# Shaping a nanobody against CheX

A glutamine stands out in a helix near the amino terminus of chemotaxis protein CheX from Brevundimonas: its polar side chain is surrounded by leucines, a valine and a proline. This protein, or possibly one domain of it, is the target for a series of nanobody mutants.

Target sequence: MSVELRLGSVLDIHAAEPLRVQLLALRGQSVVVDGSGVERLGGLCLQVLMSAQKTWASDGHSLVIEGVSRDFADQWNAFGAAGLAHPQGEAA

Starting nanobody: EVQLVESGGGLVQPGGSLRLSCAASGFTISSYYMSWVRQAPGKGLEWIGTINSYGFIVYNPSLKSLVTISRDNSKNTLYLQMNSLRAEDTATYYCAAQKKPTLSGEDLDYDYWGQGTTVTVSS

Modelled complex:
């Protein structure tokens, strides 16, 4: 079963623990993460999302991040040079 | 005494919009996972979505285009905005609260339930 998780607009250091707790509660099922409302992305929340993506893949489930801004994608690529699945395809 | 009271239901034309309210008393909604659930006549319970204590929202993907969940902590009130309503959206709509995080969209074992408010979509 798949569910959609909608991220809040401000993902600063204070959001990291609540985000981690919410993701852990969804573990065991595939998740579509809707990043379309995100206006600020802090490095700690970025790391939580990257760790979750690895965890879901290890569990045999998908965690796909969609609707992200160009800035979000650029931050992801800068930190995720380790070859994690890109949250959104490049613009054609 | 814990109480959840839904309001805002009624008769609406197809294509219309409606906002439901759920006023909570006896606890602080920002300390709980708050959910909307609906039941169409003669059908089982259908989970709509859950907002966690920080404000992250998990939606039933089948319903995400229809609904928006929000809350106003200063009024201790949960909201469900529904748009582009169709006859199949006719149901009793309940709000519910739980202390533990939801592990799936169909875990309907809530600590508290409201009495429900009925929405009828009919031309």
């Amino acid at each position: 079963m798949s569910v959609e998780l909608r991220l809040g607009s401000v993902l600063d250091i204070h959001a990291a623990e609540p985000l981690r707790v919410q993701l852990l509660a969804l573990r065991g099922q595939s998740v579509v993460v809707d990043g379309s409302g995100v206006e600020r992305l802090g490095g700690l929340c970025l790391q939580v999302l990257m760790s979750a993506q690895k965890t879901w893949a290890s569990d045999g489930h998908s965690l796909v991040i969609e609707g992200v801004s160009r800035d979000f994608a650029d931050q992801w690529n800068a930190f995720g040079a380790a070859g994690l699945a890109h949250p959104q395809g490049e613009a054609a | 005494e814990v109480q959840l009271v839904e309001s805002g239901g009624g008769l609406v034309q197809p294509g219309g919009s409606l906002r439901l309210s759920c006023a909570a008393s006896g606890f602080t909604i920002s300390s709980y996972y708050m959910s909307w659930v609906r039941q169409a006549p003669g059908k089982g319970l259908e989970w709509i979505g859950t907002i966690n204590s920080y404000g992250f929202i998990v939606y039933n993907p089948s319903l995400k285009s229809l609904v928006t969940i929000s809350r106003d902590n200063s009024k201790n009130t949960l909201y469900l905005q529904m748009n582009s309503l169709r006859a199949e959206d006719t149901a009793t709509y309940y709000c519910a609260a739980q202390k533990k995080p939801t592990l799936s969209g169909e875990d309907l074992d809530y600590d508290y339930w409201g009495q429900g408010t009925t929405v009828t979509v009919s031309s």

Every structure and binding effect here is computed rather than measured, and any could be mistaken. Residues are numbered sequentially along each chain, without an antibody numbering scheme. Each mutant is made from and compared with the template, the best design so far.

## The middle of CDR2

The first mutant carries Phe56→Ser in CDR2, the nanobody's second binding loop, and is a poorer predicted binder than the starting template. An aromatic ring gives way to a small hydroxyl side chain. Neither design can be placed reliably on CheX, so no contacts explain the difference.

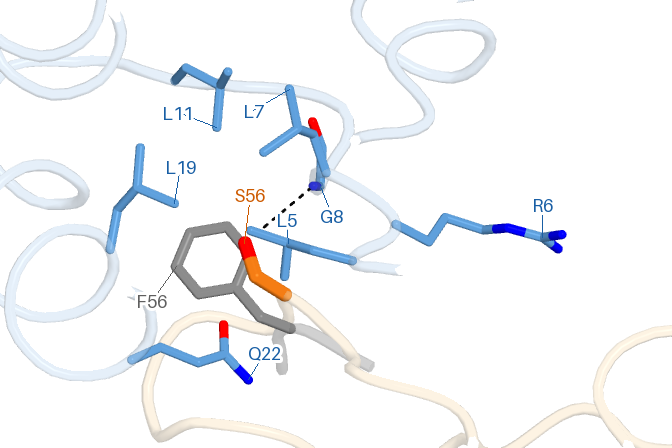
Phe56→Ser is shown with target Leu7, Gly8, Leu11, Leu19 and Gln22, with the old side chain gray, the new one orange and target residues blue. In every panel, a dashed line is a polar contact in that particular model; the discussion ignores those that don't recur across predictions.

Tyr54→Gly also gives a poorer predicted binder. Glycine removes the side chain and lets the loop bend more freely, but the model again settles on no clear arrangement of the complex.

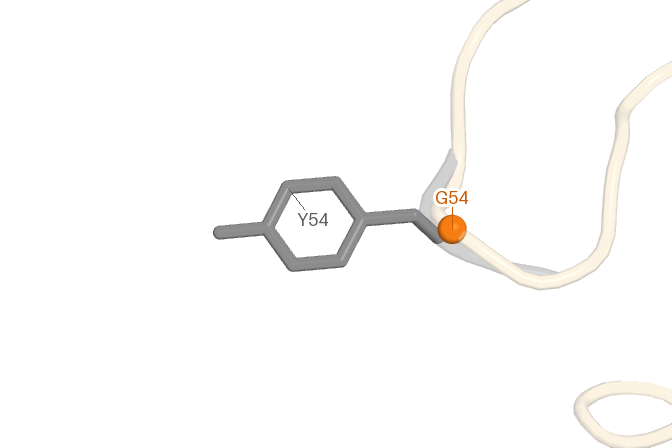
Tyr54→Gly is shown with the old binder laid onto the new pose and no target residue near enough to draw.

With Phe56→Glu, the nanobody is a poorer predicted binder. A negative charge replaces a nonpolar ring, though what either would meet on the target is uncertain.

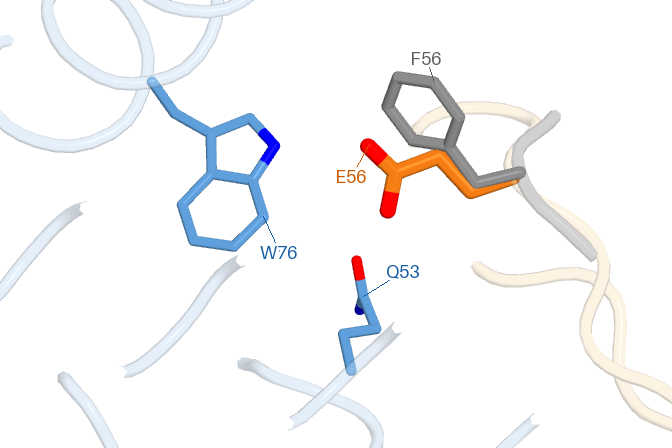
Phe56→Glu appears near target Gln53 and Trp76, with the old binder laid onto the new pose.

Phe56→Leu makes a poorer predicted binder as well. Keeping the position hydrophobic is not enough to match phenylalanine here, and the docking remains too uncertain to say why.

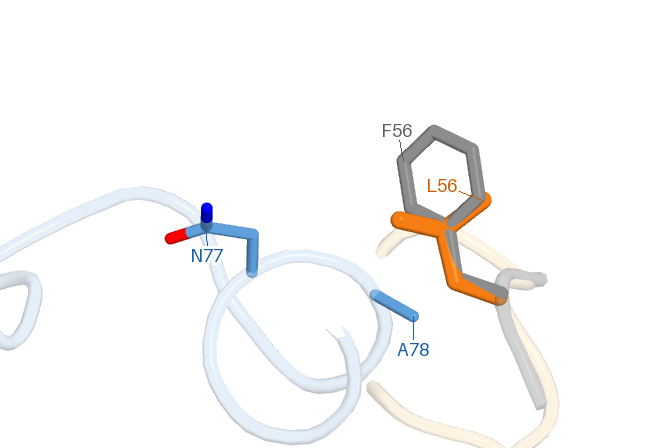
Phe56→Leu appears near target Asn77 and Ala78, with the old binder superimposed on the new pose.

## The CDR2 strand

Next door, Ile57→Trp yields a poorer predicted binder. A branched residue suited to strands becomes a bulky ring, with no trustworthy contacts before or after. The starting nanobody remains the template.

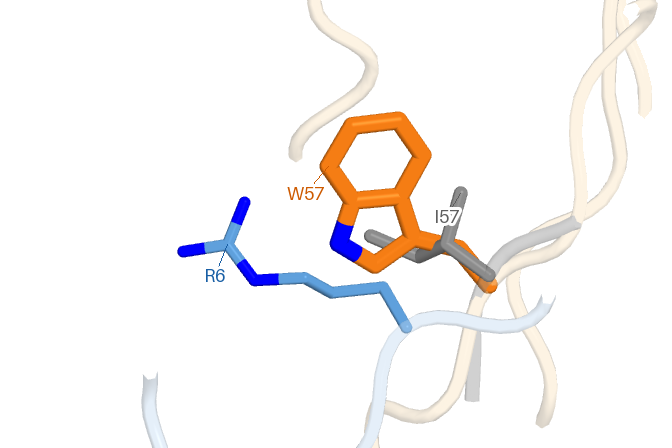
Ile57→Trp is shown beside target Arg6.

The Tyr59→Arg mutant is a better predicted binder and becomes the template. The complex now has a well-defined geometry, in which Arg59 forms a salt bridge with Glu4 on a target strand. The backbones of the two residues also hydrogen-bond, as neighboring strands do in a sheet. The charge pair plausibly helps hold that pairing in register.

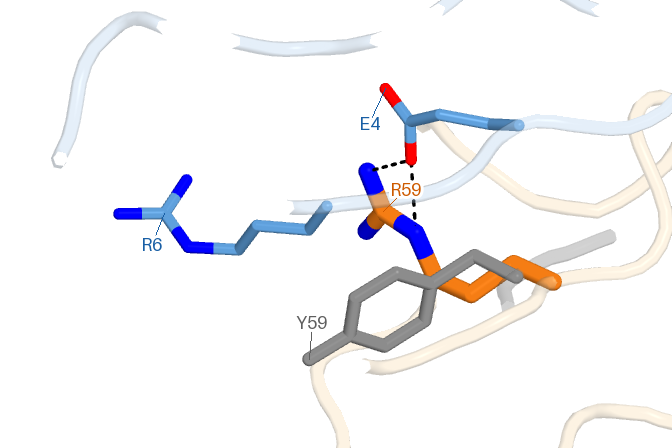
Tyr59→Arg is shown with target Glu4 and Arg6.

Val58→Lys produces a far poorer predicted binder. In the template, Val58 rests against target Val3, Gln22 and Leu26, between the strand and the helix. With lysine, the complex loses its defined geometry, probably because a long, charged side chain is costly to bury in this largely nonpolar patch.

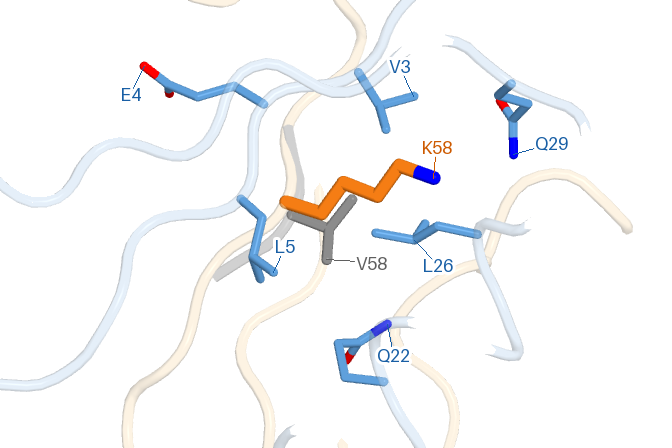
Val58→Lys is laid onto the template's pose, near target Val3, Leu5, Gln22 and Leu26.

At the same position, Val58→Ala gives a poorer predicted binder. Alanine lacks the branches with which valine reaches target Val3, Gln22 and Leu26, and the mutant has no dependable placement. This template appears to need that packing, and Val58 is kept.

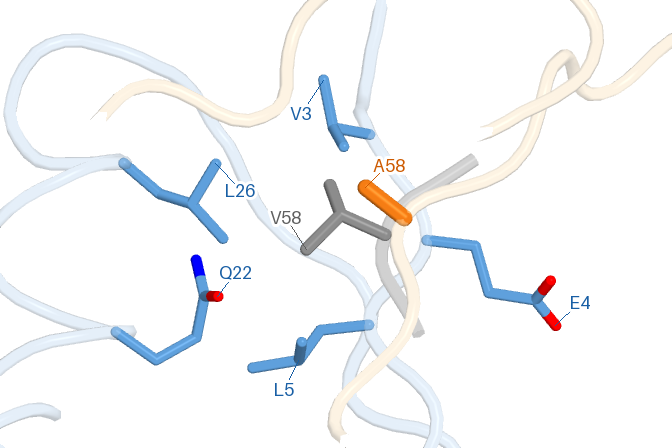
Val58→Ala is shown among target Val3, Glu4, Leu5, Gln22 and Leu26.

## Between the target's strand and helix

Phe56→Ser, now made alongside Arg59, gives a better predicted binder and is carried forward. Phenylalanine lies against target Leu7, Gly8, Leu11, Pro18 and Leu19. Serine keeps the Leu7 contact and hydrogen-bonds to the backbone of Gly8, while its own backbone bonds to target Gln22.

The interface shifts around it. Binder Tyr33 gains a hydrogen bond to the backbone of target Pro18, and binder Asn52 settles against Gln22. Meanwhile, binder Tyr54 loses its bond to target Asp12, and binder Val58 and Pro61 leave target Val3 and Ser2, respectively. The smaller residue may let the loop sit closer to the helix. Since the same swap is unfavorable with Tyr59, its value depends on the background.

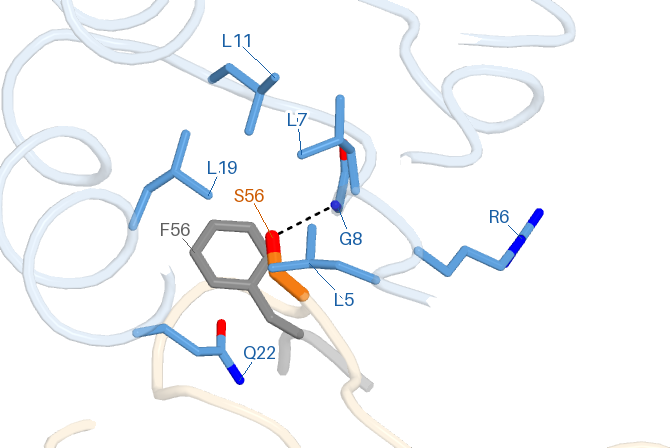
Phe56→Ser is shown among target Leu7, Gly8, Leu11, Leu19 and Gln22.

On the Ser56 template, Val58→Ala makes a better predicted binder and is retained. Valine touches target Leu5, Gln22 and Leu26, whereas alanine reaches only Leu26. In exchange, binder Tyr33 meets target Val21, the backbone of binder Thr50 bonds to target Gln22, and binder Pro61 returns to target Ser2. The earlier alanine mutant differs only in having Phe56, which suggests that once serine reseats the loop, less bulk at 58 allows a closer fit elsewhere.

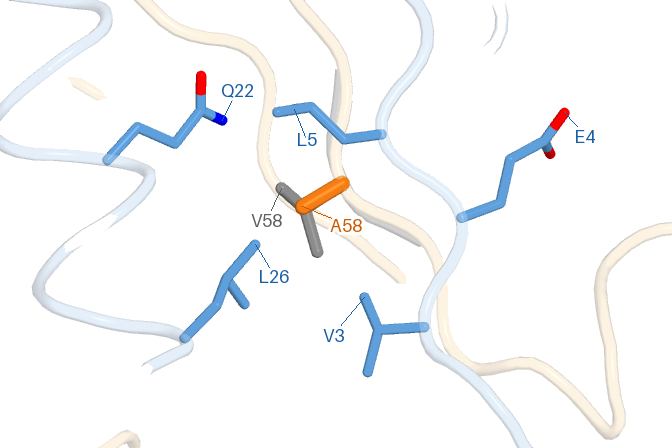
Val58→Ala is drawn with target Val3, Leu5, Gln22 and Leu26.

Together, Ser56→Asn, Arg59→Tyr and Asp109→Gln give a far poorer predicted binder. Asn56 preserves the hydrogen bonds to target Gly8 and Gln22 and lies against Leu7 and Leu19, while framework Trp47 gains contact with target Val3. Tyr59 keeps the backbone pairing and leans on target Glu4 and Arg6, but the salt bridge is gone. Position 109, in CDR3, has no lasting target contact in either form. The lost charge pair is a likely cause, given the earlier single swap at 59, but this mutant cannot separate the three effects.

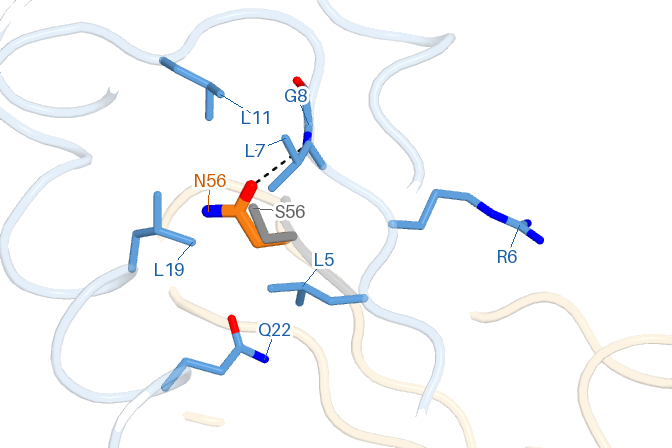
Ser56→Asn is shown with target Leu7, Gly8, Leu19 and Gln22.

## Around target Gln22

Asn52→Leu results in a far poorer predicted binder. The template's asparagine both touches and hydrogen-bonds to target Gln22, whereas the mutant cannot be docked with confidence. Leucine is similar in size but has no amide, so polar bonding seems to matter here.

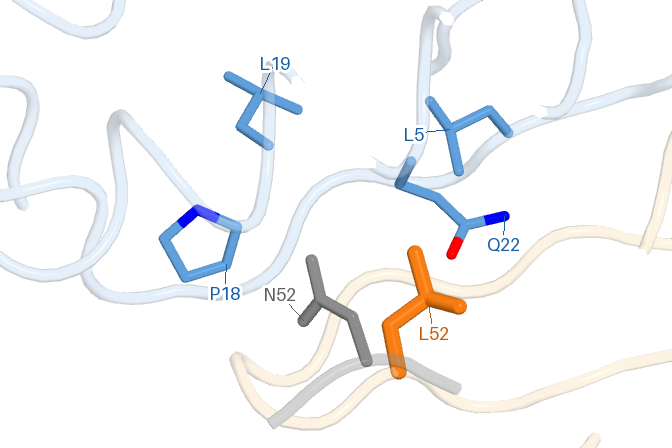
Asn52→Leu is shown with target Leu5, Pro18, Leu19 and Gln22.

The mutant combining Thr50→Asn, Asn52→Thr and Arg59→Lys is a far poorer predicted binder too. Each swap looks conservative, yet they alter residues that bond to target Gln22 (Thr50 and Asn52) and Glu4 (Arg59), and no reliable complex remains. Side-chain length and shape may count as much as polarity, although no single swap can be blamed.

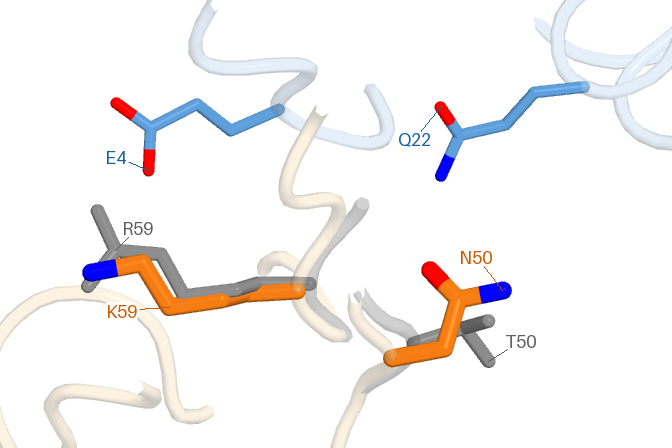
Arg59→Lys and Thr50→Asn are laid onto the template's pose beside target Glu4 and Gln22.

Asn52→Arg leaves the nanobody a far poorer predicted binder, without a settled position on CheX. Arginine can donate hydrogen bonds, but it is charged and probably too long for the space asparagine occupies against target Gln22.

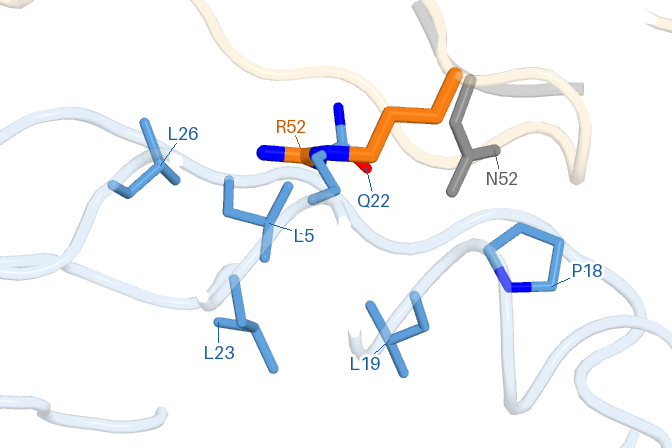
Asn52→Arg is superimposed on the template's pose, near target Leu5, Pro18, Leu19, Gln22 and Leu26.

## The CDR2 turn and the target loop

With Ser56→Glu, the result is a far poorer predicted binder. The template's hydrogen bonds to target Gly8 and Gln22 give way to an uncertain docking. A larger, charged group would presumably fit badly among the nearby target leucines. Ser56 stays in the template.

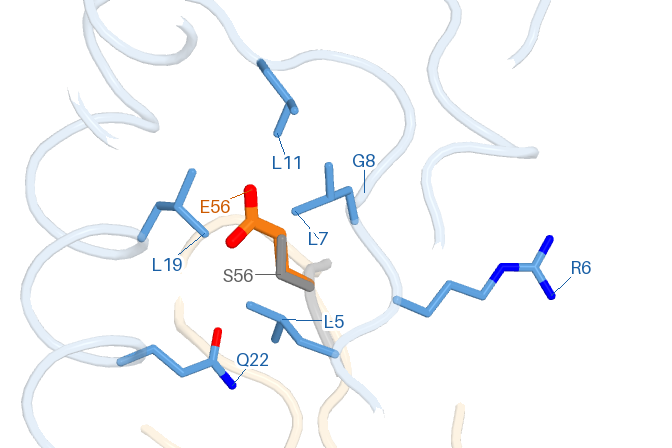
Ser56→Glu is laid onto the template's pose among target Leu7, Gly8, Leu11, Leu19 and Gln22.

The adjacent swaps Ser53→Pro, Tyr54→Gly and Gly55→Asp make a better predicted binder, and all are kept. Pro53 rests against target Pro18, which serine only grazes. Gly54 gives up tyrosine's packing against target His14, Ala15 and Pro18 and merely skims the surface. Asp55, like the glycine before it, just brushes target Arg6, Leu7 and Gly8. Nearby, binder Asn52 gains contact with Pro18, while the Ser56 backbone loses its bond to Gln22.

Proline restricts the backbone, and glycine and aspartate are common in tight turns, so the gain may come from loop shape. The credit belongs to the group, since none of these swaps is tested alone on this template.

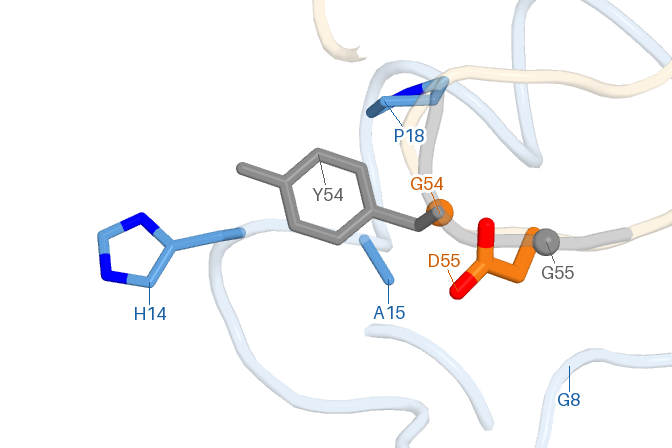
Tyr54→Gly and Gly55→Asp are shown with target Gly8, His14, Ala15 and Pro18.

## The whole interface

This last mutant is the best of the series and a far better predicted binder than the start, with a confidently modelled interface. It carries Pro53, Gly54, Asp55, Ser56, Ala58 and Arg59, all in CDR2.

Final nanobody: EVQLVESGGGLVQPGGSLRLSCAASGFTISSYYMSWVRQAPGKGLEWIGTINPGDSIARNPSLKSLVTISRDNSKNTLYLQMNSLRAEDTATYYCAAQKKPTLSGEDLDYDYWGQGTTVTVSS

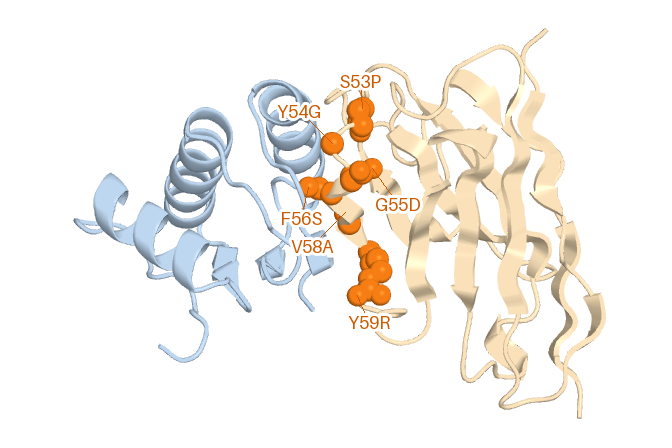
The final complex is shown with the target pale blue, the binder pale orange and the side chains that differ from the start as orange spheres.

The predictions favor a binder that pairs with the CheX strand while fitting closely against the neighboring helix. Along the strand, binder Ile57 and Arg59 bond backbone to backbone with target Arg6 and Glu4, and arginine supplies the charge that complements Glu4. Framework Trp47 and Pro61 cover the target's amino terminus. On the helix, binder Tyr33, Thr50 and Asn52 provide hydrogen bonds around target Pro18 and Gln22. CDR3 adds nonpolar contacts, with Pro101 against target Val21 and Leu103 against Leu24 and Ala25, though neither position is varied here.

Among the side chains tried, the models prefer arginine at 59, the short amide of asparagine at 52 and a Pro-Gly-Asp turn at 53 to 55. They favor serine at 56 once Arg59 is present, and alanine at 58 once Ser56 is present. They disfavor glutamate at 56, lysine at 58, and leucine or arginine at 52, which suggests keeping long, charged side chains out of the space between strand and helix and preserving a polar partner for target Gln22.